Student: The target is a RES domain-containing protein from Bacteroidota, and the sequence shown may be only one domain of it. The binder is a nanobody, and residues are numbered straight along each chain as shown.
Target sequence: MVYRLVNAPYREDISGFGAFLFGGRWNSKGVYALYTFEHISLAALEIVVNFDRGLYSLRMNYYLLTIEVPESPGVQVQPAILKDKWVEDMEYTQFMGDQFLLHRSHLMMRVPSAIIPEESDVLLNPQHPDFKKVKITASRPYGLDNRYLDSGL
Starting nanobody sequence: QVQLQESGGGLVQAGSSLRLACAATGSTENILLMGWYRQAPGKQRGMVAIIAVNGGTGYADSVKGRFTISRDNAKNTVYLQMNSLKPEDTATYYCHALEAGTGGTPSANNNYWGQGTQVTVSS

This is the structural model for those sequences.
């Protein structure tokens, strides 16, 4: 099982179209990718850490997706094979992810989290033949804004 | 299984050139990336250059403009042309291949390493 936090309008969308339109850390614009996480807490943390630009109201409308991924060949990207300071080099990480996504030989690529390097983000390839077996098994509202968004003491 | 064999290392003077080769054998059809990494004594292994199946390349900042990675798909061989060598390029150079995992486990070992070839650059 892997997990994804999305805004309410996209609570049933696993197409990777958002990443196709805007790009992500591990994909260039025009490349489909579905970003998931191995832990719910990691998914929440990555939203909170990256949400410092005035998107506060959108966090109140998050849905937690639980996604079932079929057994399929995968790729593990170890920290040791990444260039120094890879977190700061988006062109590099997009190059790495595009090789996996455009090659289409593998459904899943596990990459180090930019925030907790000992944990993994899980990229799914919507263009892989086995992606048709990827399905949402649960979708529920998730209250993100009431936990750690107010740092007032 | 993928087996990687490096060659072309040696002792050279600063400003010289060397060409490293890495031949891949075994089950090579699922290789996504190949690359060169280096480790000097007392340092961590670091990325030098990588090449994708489609020919795209990436380089460490310290070698851009001096090193060129290339691939001969017919021979399953990747080359590193190292020009304008400096003493700080002295290291053991390792070939790496990133391959798909096997079977039903998503975490299968998909990283293969050569045994390394020594490059020593004297001033």
């Amino acid at each position: 099982m892997v997990y994804r936090l999305v805004n309410a309008p996209y609570r049933e969308d696993i197409s990777g179209f958002g990443a196709f339109l805007f790009g992500g850390r591990w994909n260039s614009k025009g490349v489909y990718a579905l970003y998931t996480f191995e832990h719910i807490s990691l998914a929440a943390l990555e939203i909170v850490v990256n949400f410092d630009r005035g998107l506060y109201s959108l966090r109140m409308n998050y849905y937690l997706l639980t996604i079932e991924v079929p057994e399929s060949p995968g790729v593990q990207v170890q920290p040791a094979i990444l260039k120094d300071k890879w977190v700061e080099d988006m062109e590099y990480t997009q190059f790495m992810g595009d090789q996996f996504l455009l090659h289409r030989s593998h459904l899943m690529m596990r990459v180090p989290s930019a925030i907790i390097p000992e944990e993994s983000d899980v990229l799914l390839n919507p263009q892989h033949p086995d992606f048709k077996k990827v399905k949402i098994t649960a979708s529920r509202p998730y209250g993100l804004d009431n936990r750690y968004l107010d740092s007032g003491l | 299984q993928v087996q990687l064999q490096e060659s072309g290392g040696g002792l050279v003077q600063a400003g010289s050139s060397l060409r490293l080769a890495c031949a891949a054998t075994g089950s090579t059809e699922n290789i996504l990336l190949m690359g060169w990494y280096r480790q000097a004594p007392g340092k961590q292994r670091g990325m030098v250059a990588i090449i994708a199946v489609n020919g795209g390349t990436g380089y460490a900042d310290s070698v851009k403009g001096r090193f060129t990675i290339s691939r001969d798909n017919a021979k399953n061989t990747v080359y590193l042309q190292m020009n304008s060598l400096k003493p700080e390029d002295t290291a053991t150079y390792y070939c790496h291949a990133l391959e798909a995992g096997t079977g039903g486990t998503p975490s299968a070992n998909n990283n293969y390493w050569g045994q390394g070839t020594q490059v020593t650059v004297s001033s």

Tutor: Every structure here is a computed model, and whether each change helps or hurts binding is likewise a computational prediction that no measurement has confirmed.

Student: The first step makes three edits to the nanobody: glutamate in place of Leu33 in the first binding loop (CDR1), proline in place of Gly56 in CDR2, and leucine in place of Gly104 in CDR3. Summarise the predicted binding consequence.

Tutor: Reduced binding, by prediction, so the starting nanobody stays the working design. The contacts can't say why: neither version is placed on the target with any confidence, so no contact of these three residues can be trusted, before or after.

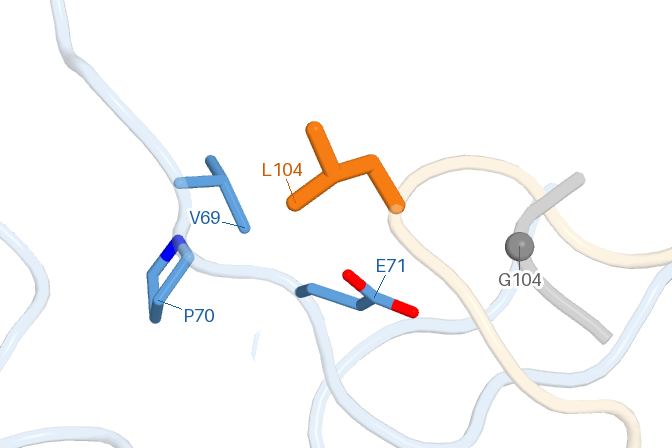
Leucine (orange) in place of the binder's Gly104 (gray), with the old binder laid onto the new pose, near target residues Val69, Pro70 and Glu71 (blue). Only one of the repeated predictions is pictured each time, with dashes for its possible hydrogen bonds; the text counts only contacts that most of the models share.

Student: Next is a single edit in CDR2, phenylalanine in place of Gly58. I'm deciding whether to order this variant. Is it predicted to bind better or worse than the working design?

Tutor: Better, and by a large margin in the predictions, so Phe58 joins the working design. Gly58 had no reliable placement. Phe58 packs against Glu91, Tyr92 and Phe95 on a helix of the target. The likely reason is that glycine has no side chain to offer, while phenylalanine brings a large aromatic ring to a patch that has aromatic rings of its own.

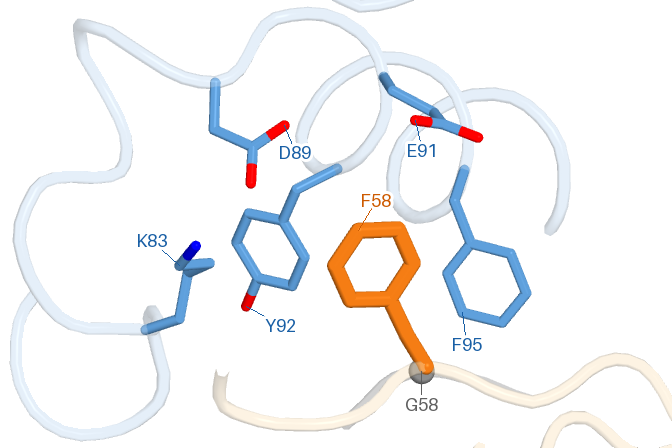
Phenylalanine in place of the binder's Gly58, near target residues Lys83, Asp89, Glu91, Tyr92 and Phe95.

Student: Staying in CDR2, the next step puts leucine in place of Asn54. Real talk, is that bad news for predicted binding?

Tutor: No, it's neutral news: predicted binding is about the same, and the working design keeps Asn54. The contacts do change. Asn54 only grazes the target's Gln99, whereas Leu54 packs against Leu102 and His103, further along the same helix. That extra contact doesn't show up as a predicted gain.

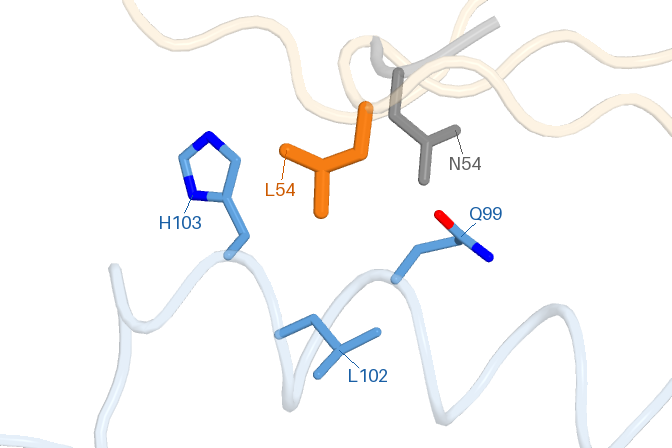
Leucine in place of the binder's Asn54, near target residues Gln99, Leu102 and His103.

Student: Now three edits together: threonine in place of Leu33 in CDR1, and in CDR3 asparagine in place of Ser107 and aspartate in place of Asn110. True or false: the binder is no longer predicted to bind as well as the working design.

Tutor: True; it is predicted to bind far less well, and the working design stands. Leu33 packs on the target's Phe95, Met96 and Gln99, but Thr33 has only a slight contact with Gln99. Asn110's side chain hydrogen-bonds to the backbone of the target's Gln76, and Asp110 keeps just loose contacts around it. Asn107 gains a faint touch on the target's Arg110. A plausible reason is the loss of leucine's greasy surface at position 33, though the step can't separate that from the edit at 110.

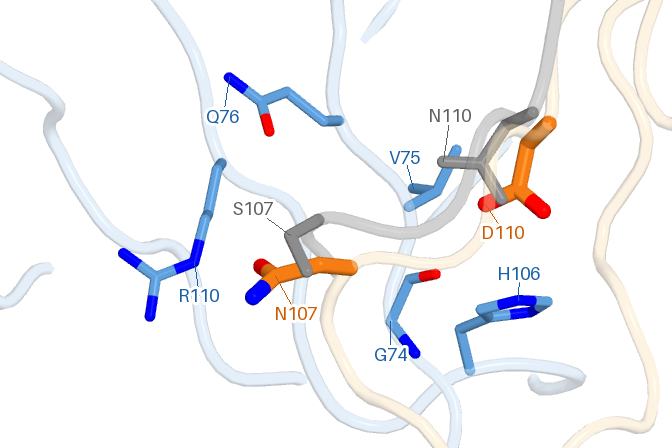
Aspartate in place of the binder's Asn110 and asparagine in place of its Ser107, near target residues Gly74, Val75, Gln76, His106 and Arg110.

Student: The next step has leucine in place of Ile50 and glutamate in place of Gly56, both in CDR2, plus isoleucine in place of Thr102 in CDR3. Describe the change in predicted affinity.

Tutor: Predicted affinity falls, so none of these edits is kept. Yet the contacts look healthy. Leu50 still packs on the target's Phe95, Glu56 gains a hydrogen bond to Gln99, and the binder's Met47 now packs on Tyr92. The only loss is Thr102's light touch on Pro73. These contacts don't explain the drop.

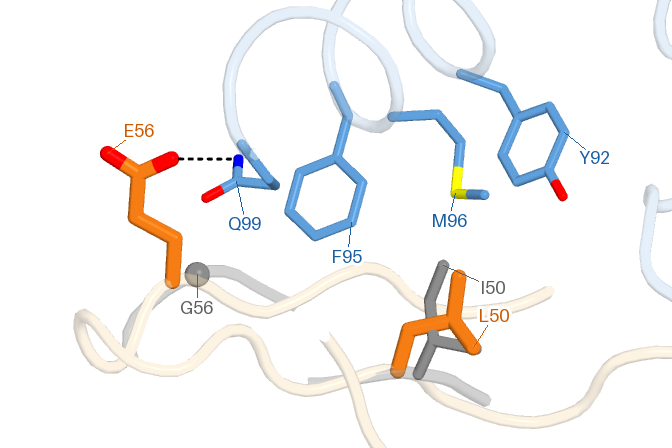
Leucine in place of the binder's Ile50 and glutamate in place of its Gly56, near target residues Tyr92, Phe95, Met96 and Gln99.

Student: Then three CDR3 edits: valine in place of Leu98, asparagine in place of Gly104, and lysine in place of Thr105. What is the predicted consequence for binding, in summary?

Tutor: Reduced binding is predicted, and the working design is unchanged. Leu98 packs on the target's Val75 and Ile81; the shorter Val98 packs on Phe100 instead. Gly104 shares a backbone-to-backbone hydrogen bond with Ser72, which Asn104 gives up while packing on Glu71. Thr105's slight contact with Ser72 disappears with lysine. Lost contacts may contribute, but no single edit can be blamed.

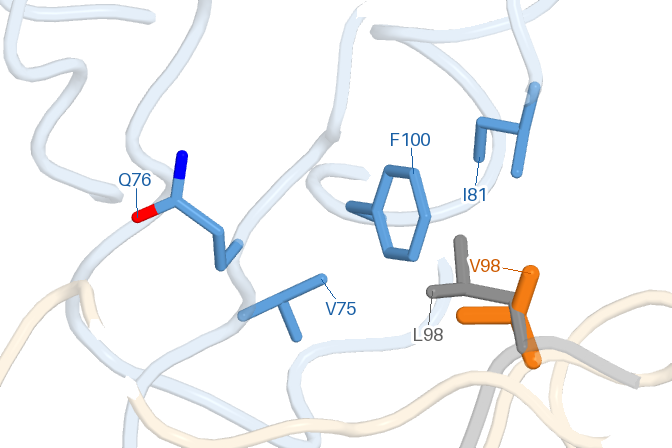
Valine in place of the binder's Leu98, near target residues Val75, Gln76, Ile81 and Phe100.

Student: CDR3 again: tryptophan in place of Glu99, glutamine in place of Ala100, and histidine in place of Gly101. If I were choosing whether to order it, is the prediction better or worse than the working design?

Tutor: Worse; predicted binding drops, and the edits are dropped too. Gln100 does well on paper, packing on the target's Val75 and His106 and hydrogen-bonding to His106. Trp99 loses Glu99's light touch on Val75. Gly101 has a backbone-to-backbone hydrogen bond with the target's Gly74, and His101 is left with a faint contact on Pro73. Losing that backbone bond is a reasonable suspect, not a proven one.

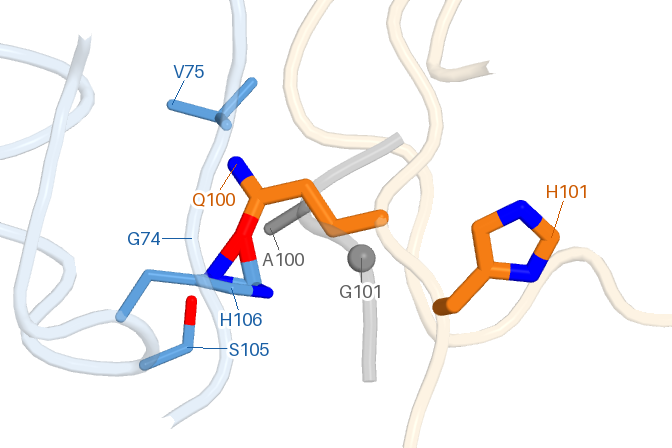
Glutamine in place of the binder's Ala100 and histidine in place of its Gly101, near target residues Gly74, Val75, Ser105 and His106.

Student: Next come methionine in place of Ile50 in CDR2, with aspartate in place of Gly101 and leucine in place of Ser107 in CDR3. Real talk, bad news for predicted binding?

Tutor: Yes, predicted binding suffers, and the working design stays put. Met50 actually touches more of the target than Ile50 does, packing on Tyr92 and Met96 as well as Phe95. Position 107 has no steady contact either way. At 101, the bond to Gly74 goes again, although Asp101's backbone hydrogen-bonds to His106 instead. That fits the suspicion about Gly101, but the edits still came together.

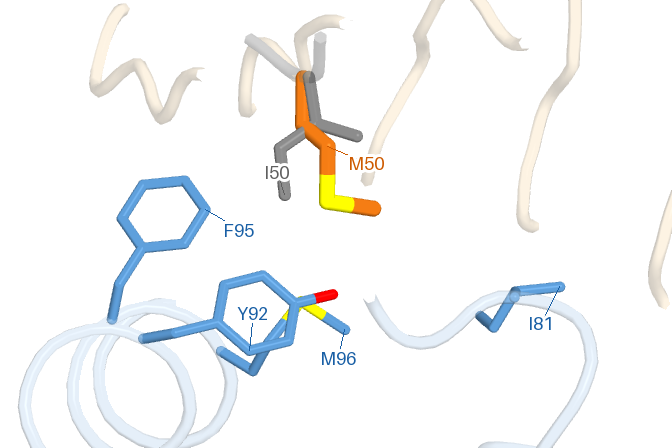
Methionine in place of the binder's Ile50, near target residues Ile81, Tyr92, Phe95 and Met96.

Student: A single CDR3 edit now, leucine in place of Ala108. True or false: the binder is no longer predicted to bind as well as the working design.

Tutor: False; it is predicted to bind about as well, and the working design keeps Ala108. Neither alanine nor leucine makes steady contact with the target here, which fits a flat result.

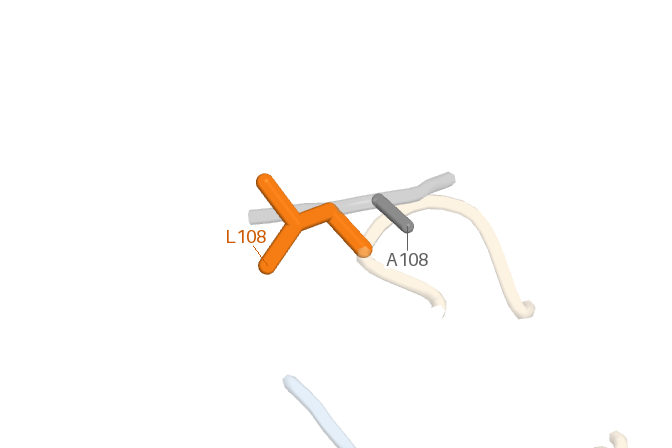
Leucine in place of the binder's Ala108, with no target residue close enough to be drawn.

Student: Back to position 58, with histidine in place of Phe58, plus tyrosine in place of Gly101 and valine in place of Thr102 in CDR3. How does predicted affinity change?

Tutor: Predicted affinity falls, so Phe58 stays in the working design. His58 still packs on the target's Tyr92 and Phe95 but loses Glu91. Tyr101 only skims Pro73 and Gly74, without glycine's backbone bond, and Val102 touches Pro73 as lightly as Thr102 does. The loss could come from 58, from 101 or from both.

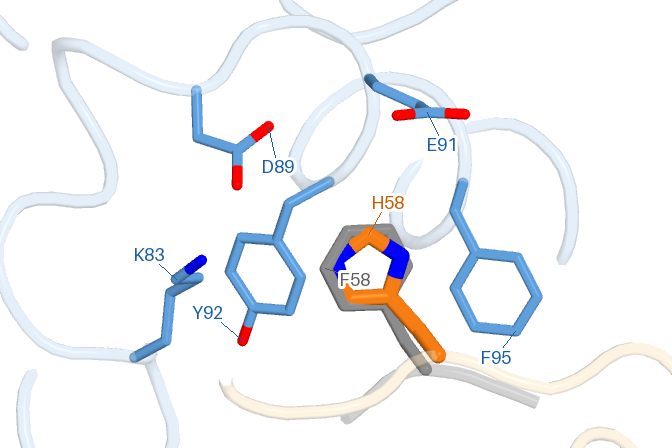
Histidine in place of the binder's Phe58, near target residues Lys83, Asp89, Glu91, Tyr92 and Phe95.

Student: The same histidine in place of Phe58 returns, now with serine in place of Ala52 in CDR2 and threonine in place of Pro106 in CDR3. Summarise the predicted effect on binding.

Tutor: Unaltered binding, near enough, by prediction; the working design is kept as it is. His58 again holds Tyr92 and Phe95 without Glu91. Ser52 packs on the target's Gln99 just as Ala52 does. Thr106 swaps packing on Arg110 for a slight touch on Gln76, and the binder's Asp61 gains a salt bridge with Lys83. So histidine at 58 can be tolerated in some company, perhaps because it is also aromatic.

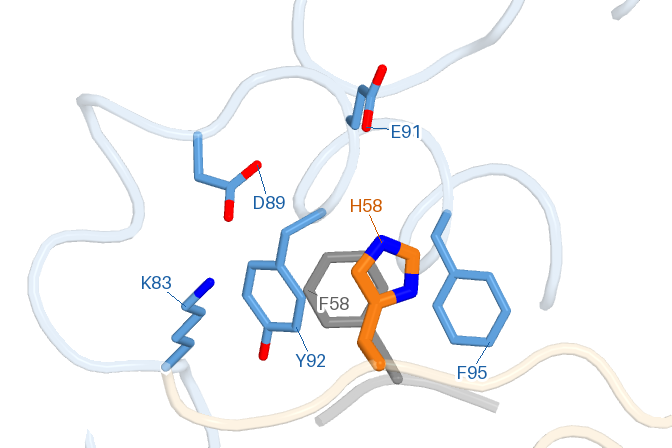
Histidine in place of the binder's Phe58, alongside two other edits, near target residues Lys83, Asp89, Glu91, Tyr92 and Phe95.

Student: Three leucines next: in place of Ala52 in CDR2, and in place of Thr102 and Gly104 in CDR3. Would you expect the predictions to favor ordering this one over the working design?

Tutor: No, it's far worse; predicted binding drops sharply, and the working design survives intact. The model no longer finds a dependable placement, so the new leucines have no contacts worth reading. What is put at risk is Ala52's packing on Gln99, Thr102's light touch on Pro73 and Gly104's backbone bond with Ser72. Added bulk in tight spots may be the trouble, but which leucine matters is unknown.

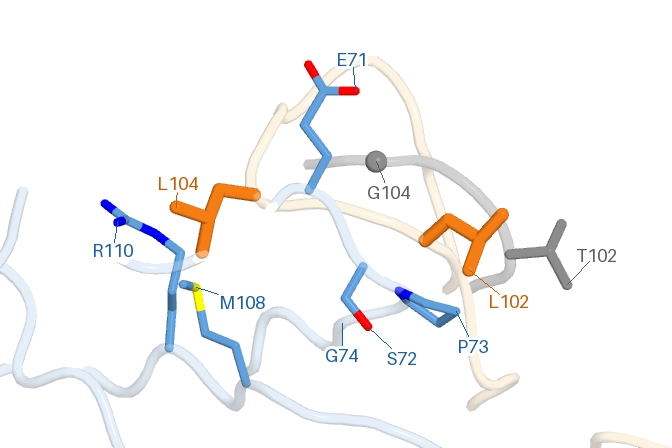
Leucine in place of the binder's Gly104 and Thr102, with the variant laid onto the earlier design's pose, near target residues Glu71, Ser72, Pro73, Gly74, Met108 and Arg110.

Student: Now threonine in place of Met34 in CDR1, with leucine in place of Ala108 and aspartate in place of Asn111 in CDR3. Real talk, is this bad news for predicted binding?

Tutor: No, good news: predicted binding rises, and all three edits enter the working design. The contacts move only a little. Position 34 has no steady contact before or after, Leu108 now brushes Gln76 and Gln78, and Asp111 keeps slight touches on Gln78 and Ile81 but not Gln76. Elsewhere, the binder's Asn54 gains a hydrogen bond to Gln99. Leucine at 108 was neutral alone in the earlier background, so the gain may need the other edits or the combination.

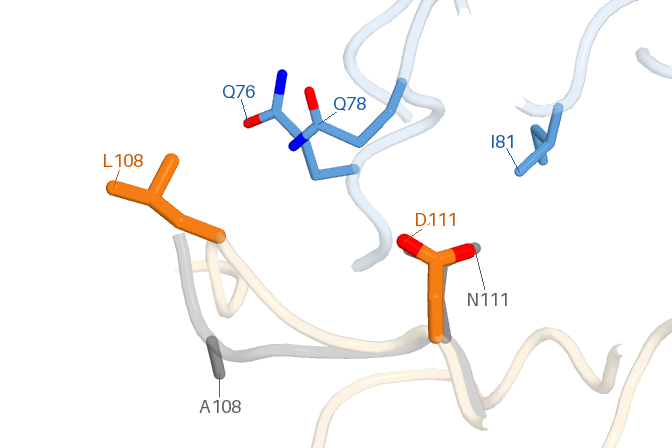
Aspartate in place of the binder's Asn111 and leucine in place of its Ala108, near target residues Gln76, Gln78 and Ile81.

Student: On that updated design, the next step tries threonine in place of Ile50 and arginine in place of Gly56 in CDR2, and asparagine in place of Ala100 in CDR3. True or false: it is no longer predicted to bind as well as the working design.

Tutor: True, it is predicted to bind less well, and the edits are left behind. The contacts don't account for it. Thr50 still packs on Phe95, Arg56 packs there too, and Asn100 adds a hydrogen bond to Ser105 while staying against His106. Leu32 and Leu33 of the binder also gain packing on the helix; the one loss is Pro106's packing on Met108.

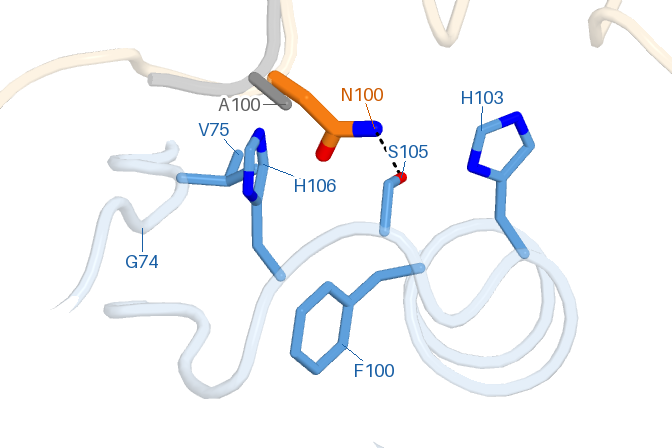
Asparagine in place of the binder's Ala100, near target residues Gly74, Val75, Phe100, His103, Ser105 and His106.

Student: Leucine in place of Asn54 comes back, this time with glycine in place of Ala100 and threonine in place of Gly104 in CDR3. Describe the change in predicted affinity.

Tutor: Predicted affinity rises, and all three edits are carried forward. Leu54 trades Asn54's hydrogen bond to Gln99 for packing on Leu102 and His103. Gly100 touches the target only lightly, and Thr104 loses the backbone bond with Ser72. Around them, Leu33 gains Gln99 and Met47 gains Tyr92, while Leu32 loses His103, Leu98 loses Ile81 and Pro106 loses Met108. With gains and losses mixed, the contacts don't settle the cause. Leu54 was neutral alone earlier, so it can't simply take the credit.

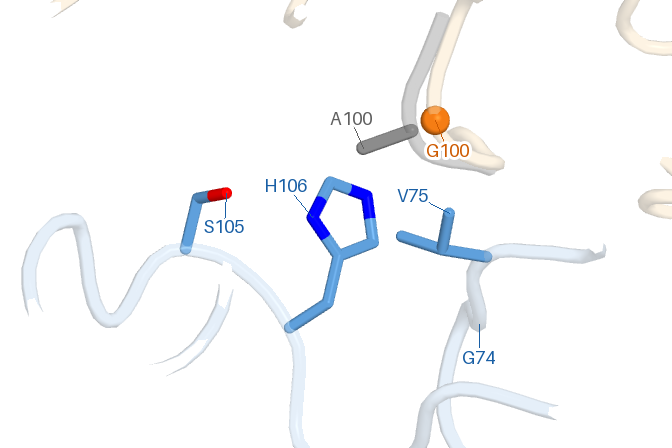
Glycine in place of the binder's Ala100, near target residues Gly74, Val75, Ser105 and His106.

Student: And arginine in place of Gly56 in CDR2, with serine in place of Gly103 and tyrosine in place of Asn110 in CDR3? Summarise the predicted consequence.

Tutor: Binding is predicted to be about the same, so the working design doesn't change. Arg56 packs on Phe95 and Gln99, where Gly56 only grazes them. Ser103 touches Pro73 as slightly as Gly103 does, and position 110 has no steady contact either way. Pro106 picks up packing on Glu71 and Pro73. More contact, then, but no predicted gain.

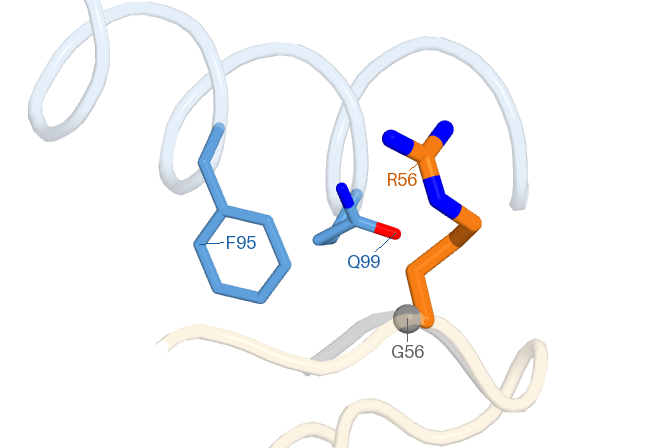
Arginine in place of the binder's Gly56, near target residues Phe95 and Gln99.

Student: So which design finishes on top?

Tutor: The one carrying Phe58, then Thr34, Leu108 and Asp111, then Leu54, Gly100 and Thr104. It is predicted to bind far better than the start, and its modelled interface is confident.
Final nanobody sequence: QVQLQESGGGLVQAGSSLRLACAATGSTENILLTGWYRQAPGKQRGMVAIIAVLGGTFYADSVKGRFTISRDNAKNTVYLQMNSLKPEDTATYYCHALEGGTGTTPSLNNDYWGQGTQVTVSS

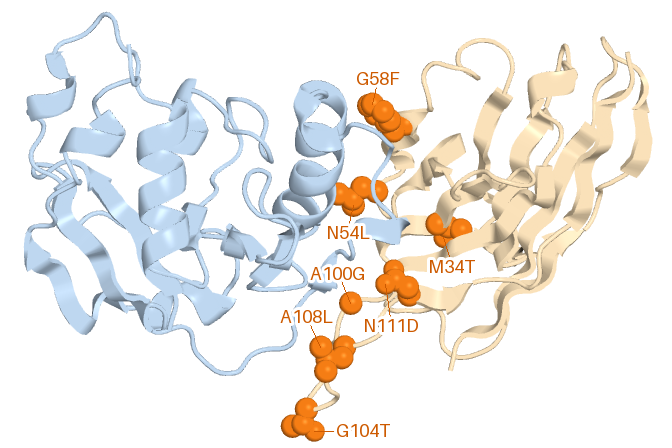
The whole final complex, with the target in pale blue, the binder in pale orange, and the side chains that differ from the start as orange spheres.

Student: What does this target want from a binder?

Tutor: The predictions favor a greasy, partly aromatic surface against the target's helix from Glu91 to His103. Position 58 has the clearest evidence: phenylalanine alone brings the large gain, and histidine is at best an even swap. Leucine suits 33, on Met96 and Gln99; glutamate and threonine there both appear in losing steps. Keep isoleucine at 50, against Phe95, since leucine, methionine and threonine all come with losses, though never alone. Leucine at 54 reaches Leu102 and His103 and is at least harmless. Position 52 wants something small beside Gln99: alanine or serine, with leucine a risk.

Student: And the CDR3 side?

Tutor: Keep Gly101, whose backbone bonds with Gly74 and His106 in the final model. Histidine, aspartate and tyrosine there all coincide with weaker predicted binding, always in company. At 104, avoid leucine, and be wary of asparagine; threonine sits in the final design. Above all, don't chase contacts for their own sake. Larger side chains at 56 touch more of the target, yet none of them comes with a predicted gain.